# Reading the interface of a minibinder for a PemK/MazF toxin

Our starting design is a helical minibinder of 89 residues, modelled against a type II toxin-antitoxin system PemK/MazF family toxin from Actinocatenispora. All structures and outcomes here are computed predictions, untested by experiment.

Target: MTIGVIPRVGQTVYLGAEASPQFRARPIQLLITSPPQPSTIDAAEHRAAAEARWLLLTGWELDPRGQRVLHRTVSARAAGISILPDRT

Starting design: MSMVEKAYEFLELAKKVDEKIVKKVIDNAGLDPEIEKEIRSMVEMLRKNKVTVEDVKKEIKEMPEEYGHMMKGDLISLYSSLMEALAKQ

The predicted pose of the binder on its target:
Amino acid sequence: MTIGVIPRVGQTVYLGAEASPQFRARPIQLLITSPPQPSTIDAAEHRAAAEARWLLLTGWELDPRGQRVLHRTVSARAAGISILPDRT
Amino acid sequence: MSMVEKAYEFLELAKKVDEKIVKKVIDNAGLDPEIEKEIRSMVEMLRKNKVTVEDVKKEIKEMPEEYGHMMKGDLISLYSSLMEALAKQ
Repeated sequence: MTIGVIPRVGQTVYLGAEASPQFRARPIQLLITSPPQPSTIDAAEHRAAAEARWLLLTGWELDPRGQRVLHRTVSARAAGISILPDRT
Repeated sequence: MSMVEKAYEFLELAKKVDEKIVKKVIDNAGLDPEIEKEIRSMVEMLRKNKVTVEDVKKEIKEMPEEYGHMMKGDLISLYSSLMEALAKQ
């Protein structure tokens, strides 16, 4: 499990309470399908993903068996994202 | 179009697109109930011309930081789903 590193396409992340209050009661796993982007409230704010406190993550939410159930975009604190190890 | 712009474009399209399509997209988005309720309220007020998209942008900017980020993420997801639904008409 790796914390505080920007996830890459093809990696699966765990998102719980430290990633967002959205996931406190129901943590999720997300298989990343697009490069993470900085999450900003203002459209005029531009920042590299490496510097952003919040990231927009796009990917497949996985069920407990690892099956893809919903393709979505969520916002998560960069410091609260846990990158799960590859199976291989 | 940037990810932030997609969130706000969802709101613009939700004013114009057939209300039944917008409802179906929201129904199928897997949103948390509280977020879903707020988005439906925003769309209803936009469609009734009680607020503008600029008013909604300001409201989102003024939310607590965490909630604003959550809302933006969900609006982006809805944008993608709406564009897919429109392409299938």

The binder's helix 5 supplies most of the contacts. It lies across target strands bearing Trp54, Leu56, Thr73 and Arg77, and reaches the loops around Pro21 and Ser39. Helices 1 and 4 also meet the target loop running from Gln37 to Ala43. Each mutant is built on the current lead, initially the starting design, and compared with it.

## 1. Aspartate 74 to glutamate

Binder Asp74, in helix 5, only grazes target Gln22, Arg72 and Thr73. The substitution is predicted to be harmless and is not kept. The longer glutamate hydrogen-bonds to Gln22 and forms a salt bridge with Arg72, but such pairs may gain little over contact with water.

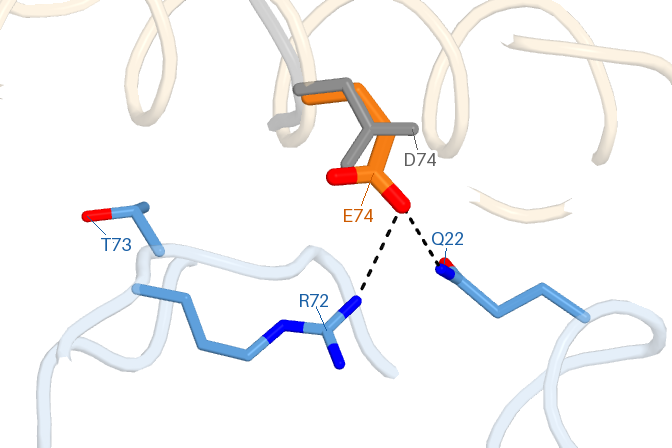
Aspartate 74 to glutamate near target Gln22, Arg72 and Thr73, with the old side chain gray, the new one orange and target residues blue. In every panel, a dashed line is a polar contact in that particular model; only those that persist from model to model count as bonds in the text.

## 2. Glutamate 66 to aspartate

In helix 5, Glu66 rests against target Pro21, Trp54 and Arg77, forming a salt bridge with the arginine. This mutant is expected to be a weaker binder. Aspartate keeps the bridge but loses the packing against Arg77, and binder contacts with target Thr40 and Ile41 disappear. Length seems to matter as well as charge.

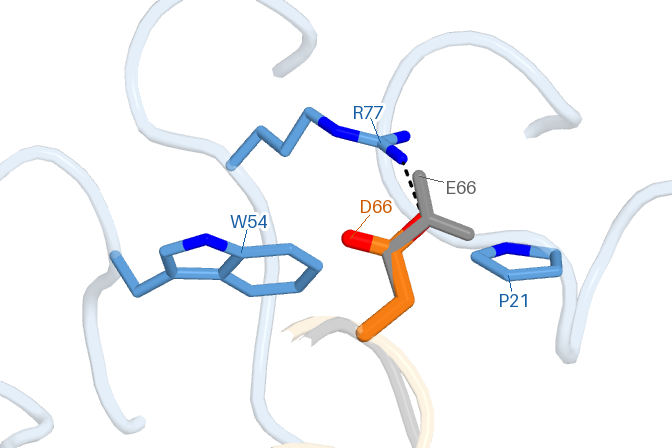
Glutamate 66 to aspartate beside target Pro21, Trp54 and Arg77.

## 3. Aspartate 32 to asparagine, glutamate 65 to arginine

The binder's loop residue Asp32 brushes target Gln22, while Glu65 in helix 5 pairs with target Arg53 and hydrogen-bonds to Trp54. Together the substitutions are predicted to weaken binding greatly, leaving no reliable pose. Repulsion between the new arginine and Arg53 is plausible, though either change could be responsible.

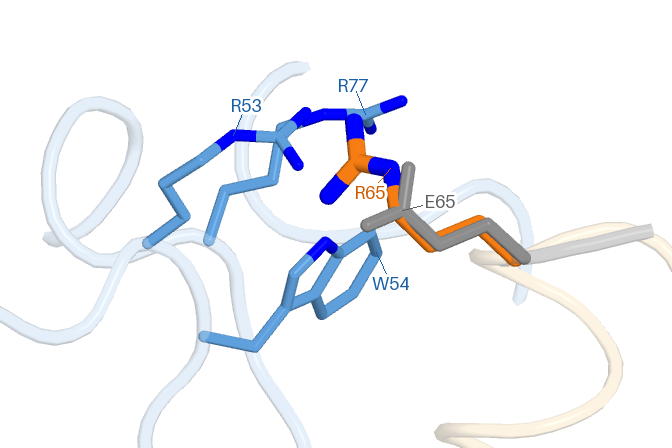
Glutamate 65 to arginine, overlaid on the earlier pose near target Arg53, Trp54 and Arg77.

## 4. Serine 77 to glycine

Binder Ser77, in helix 5, hydrogen-bonds to the backbone of target Thr73. The mutant scores level with the current lead, which stays. Glycine hardly reaches Thr73, so the bond appears dispensable.

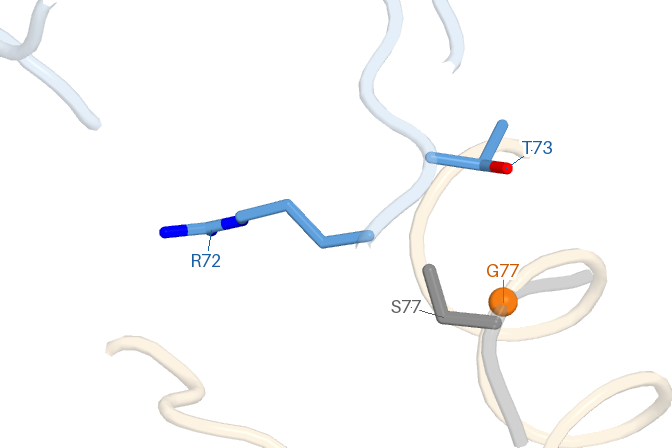
Serine 77 to glycine beside target Arg72 and Thr73.

## 5. Valine 4 to tryptophan

Val4 of helix 1 leans on target Ala43. Predicted affinity barely moves, and valine stays. Tryptophan contacts target Thr40 and Ile41 and hydrogen-bonds to the Thr40 backbone. Binder Tyr8 and Lys72 lose contacts with that same loop, perhaps cancelling the gain.

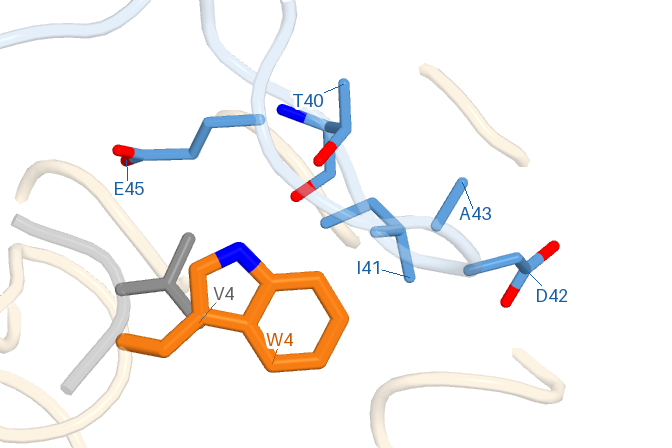
Valine 4 to tryptophan along the target loop from Thr40 to Glu45.

## 6. Valine 4 to leucine

The same valine, next to target Ala43, now becomes leucine. Binding is expected to be about the same, so the lead is unchanged. Leucine touches target Asp42 and Ala43, while binder Tyr8 and Glu65 each lose a hydrogen bond. Position 4 seems to tolerate hydrophobic residues of varied size.

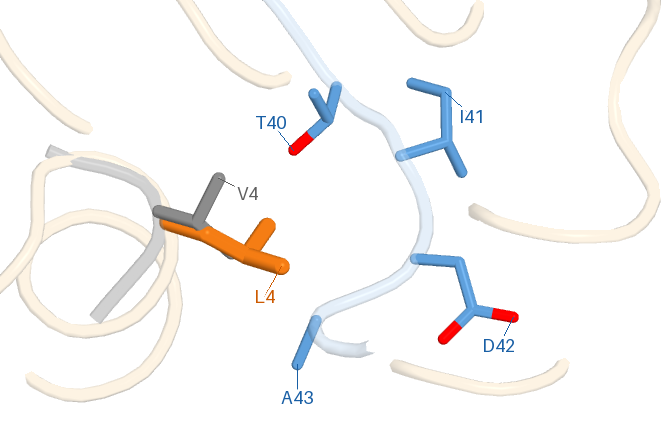
Valine 4 to leucine near target Thr40, Ile41, Asp42 and Ala43.

## 7. Valine 4 to phenylalanine, histidine 69 to serine

Val4 contacts target Ala43, and His69 of helix 5 sits against target Ser39 and Trp54, hydrogen-bonding to the serine. The mutant scores far below the current lead and has no dependable pose. Given the tolerance at position 4, losing the histidine ring is the likelier cause, although this pair cannot establish that.

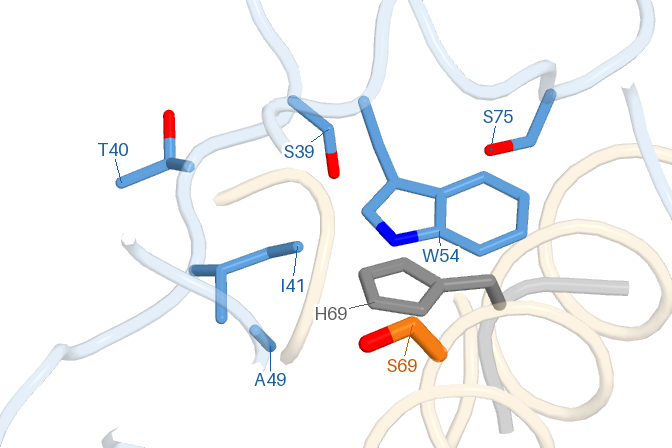
Histidine 69 to serine among target Ser39, Thr40, Ile41 and Trp54.

## 8. Glycine 73 to glutamine

Binder Gly73, in helix 5, lightly touches target Leu56, Thr73, Val74 and Ser75. The substitution is expected to reduce affinity sharply, and the binder cannot be placed with confidence. Glycine probably lets the helix approach these strands closely, leaving no room for glutamine.

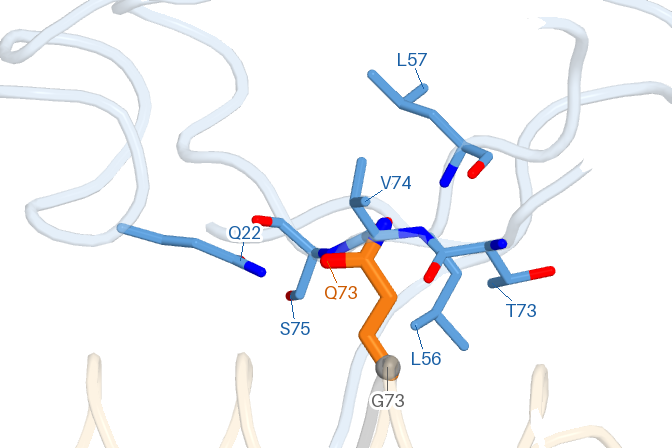
Glycine 73 to glutamine, overlaid on the earlier pose near target Leu56, Thr73, Val74 and Ser75.

## 9. Histidine 69 to tryptophan

Binder His69, lodged against target Ser39 and Trp54, now changes alone. Tryptophan is predicted to be very harmful, and no trustworthy pose emerges. With the serine mutant in mind, we can infer that this site suits a modest ring able to hydrogen-bond.

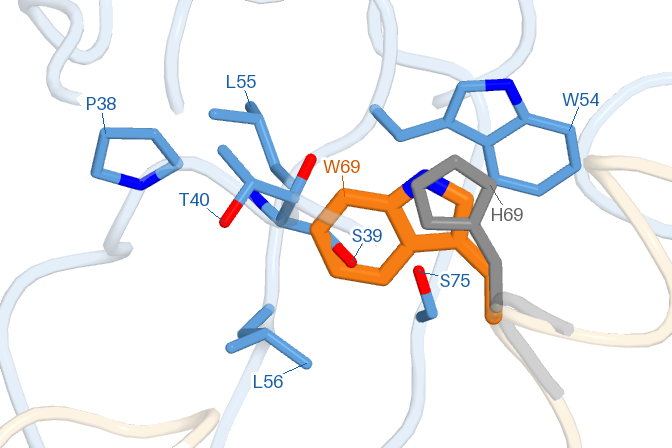
Histidine 69 to tryptophan, overlaid on the earlier pose near target Ser39, Trp54 and Leu56.

## 10. Serine 77 to asparagine

We return to binder Ser77 and its bond to the target Thr73 backbone. Asparagine is predicted to weaken binding, and the pose becomes uncertain. Since glycine is tolerated, added bulk is a likelier problem than a lost bond.

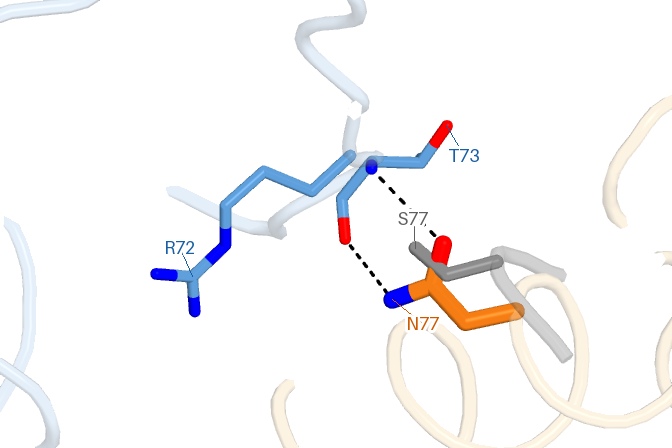
Serine 77 to asparagine beside target Arg72 and Thr73.

## 11. Aspartate 32 to valine, methionine 70 to leucine

Binder Asp32 skims target Gln22, and Met70 of helix 5 lies against target Pro21 and Gln22. The mutant is expected to be a much weaker binder, with no settled pose. The two effects cannot be separated, although both mutants that replace Asp32 fare badly.

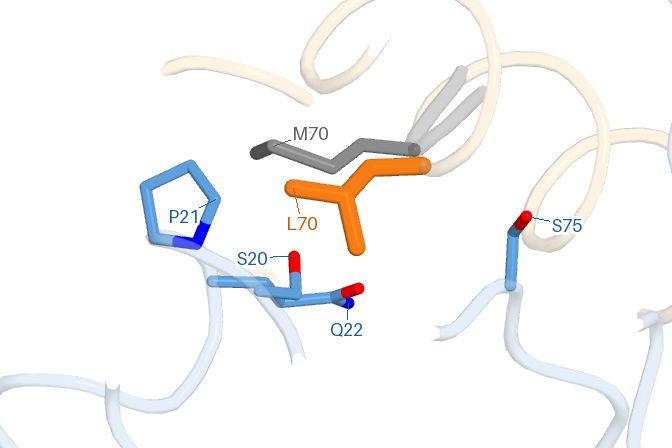
Methionine 70 to leucine, overlaid on the earlier pose near target Ser20, Pro21 and Gln22.

## 12. Methionine 70 to valine

Here only binder Met70, the neighbour of target Pro21 and Gln22, is replaced. Valine is predicted to strengthen binding, and this mutant becomes the current lead. It touches only Gln22, and binder Tyr8, Glu65 and Lys72 also lose interactions, so the contacts do not explain the gain.

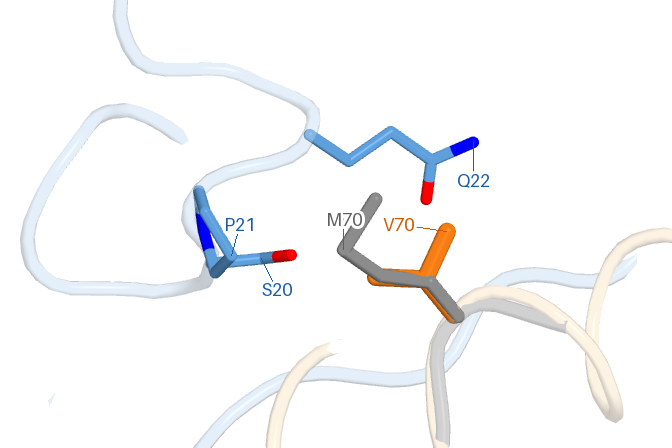
Methionine 70 to valine beside target Ser20, Pro21 and Gln22.

## 13. Alanine 29 to glycine

Ala29 in helix 2 makes only glancing contact with target Leu70. The substitution is predicted to be neutral and is left behind. Glycine is equally remote, suggesting a peripheral position.

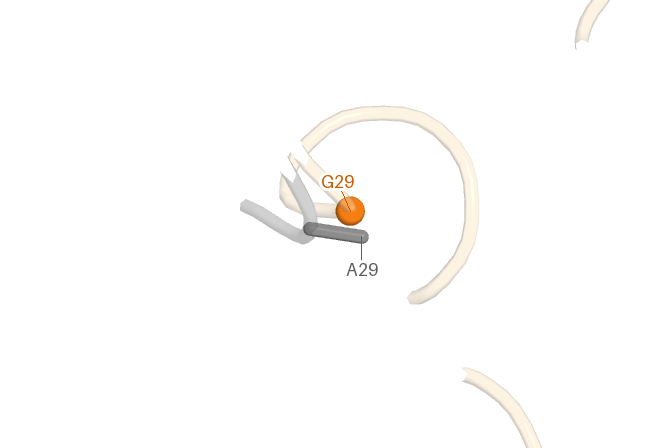
Alanine 29 to glycine, with no target residue near enough to draw.

## 14. Methionine 3 to leucine, isoleucine 76 to valine

Met3 of helix 1 contacts target Gln37 and Leu56, while Ile76 of helix 5 contacts target Leu56 and Thr73. The pair is expected to enhance affinity, and both are carried forward. Leu3 keeps methionine's partners and adds a hydrogen bond from its backbone to Gln37, while Val76 retains only Thr73. Binder Val4 gains contacts with target Ser39 and Ile41. Helix 1 may be better seated, but this mutant cannot divide the credit.

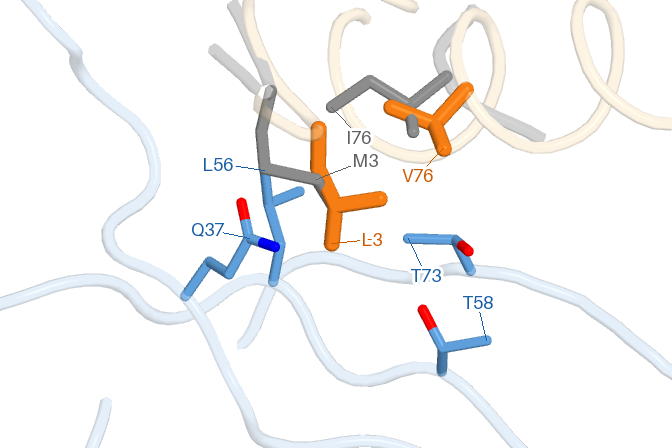
Methionine 3 to leucine and isoleucine 76 to valine near target Gln37, Leu56, Thr58 and Thr73.

## 15. Leucine 3 to methionine

Binder Leu3, touching target Gln37 and Leu56, reverts while Val76 remains. The mutant scores below the current lead, so leucine stays. Methionine keeps the packing but loses the backbone hydrogen bond, and binder Val4 shifts from target Ser39, Thr40 and Ile41 to Ala43. This isolates a benefit from leucine, perhaps in positioning helix 1, while Val76's contribution remains unknown.

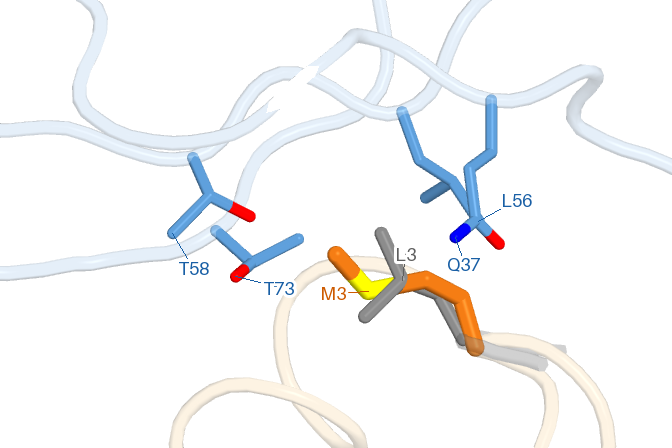
Leucine 3 to methionine near target Gln37, Leu56, Thr58 and Thr73.

## 16. Lysine 72 to leucine

In the current lead, Lys72 of helix 5 hydrogen-bonds to the target Ser39 backbone and forms a salt bridge with Glu45. Leucine is predicted to be helpful and is adopted. It settles against target Ile41, as do binder Lys61 and His69, while Val4 loses its loop contacts. Enclosing this hydrophobic side chain probably outweighs the lost polar interactions.

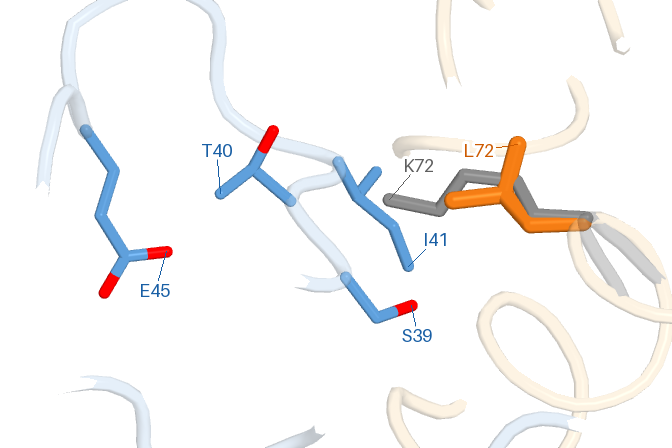
Lysine 72 to leucine beside target Ser39, Thr40, Ile41 and Glu45.

## 17. Glutamate 65 to tryptophan

Binder Glu65 forms a salt bridge with target Arg53. Tryptophan is expected to reduce affinity, so glutamate is retained. The ring finds no stable partner on the target. Both this result and the arginine mutant fit a preference for negative charge here.

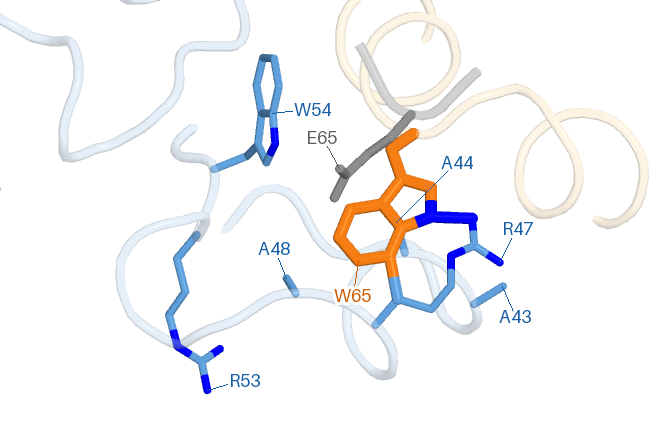
Glutamate 65 to tryptophan near target Arg47, Arg53 and Trp54.

## What the predictions favor

The best design, mutant 16, carries Leu3, Val70, Leu72 and Val76. It scores far above the starting design, and its interface is predicted with confidence.

Final design: MSLVEKAYEFLELAKKVDEKIVKKVIDNAGLDPEIEKEIRSMVEMLRKNKVTVEDVKKEIKEMPEEYGHVMLGDLVSLYSSLMEALAKQ

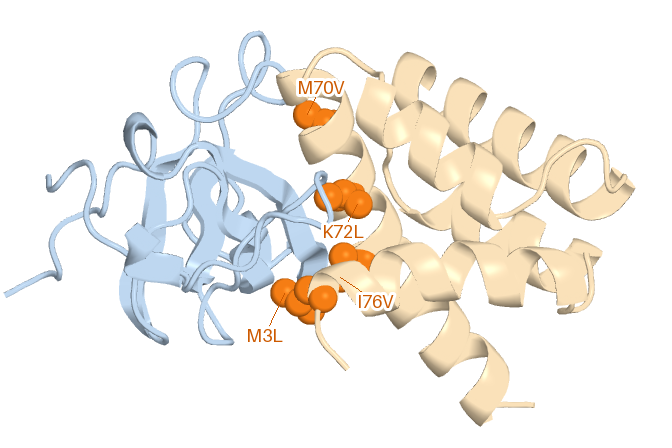
The final complex, with the target pale blue, the binder pale orange and side chains that differ from the start as orange spheres.

Helix 5 carries most of the interface. The predictions favor glutamates at binder positions 65 and 66 facing target Arg53 and Arg77, and histidine at 69 against target Ser39 and Trp54. They also favor aliphatic side chains: leucine at 3 by target Gln37 and Leu56, valine at 70 by Gln22, and leucine at 72 on Ile41. Binder positions 4, 29 and 74 tolerate the single substitutions tried.

The changes to avoid are added bulk at binder Gly73, His69 or Ser77, shortening Glu66, and removing the charge of Glu65. Replacing Asp32 deserves caution, though it is never tested alone.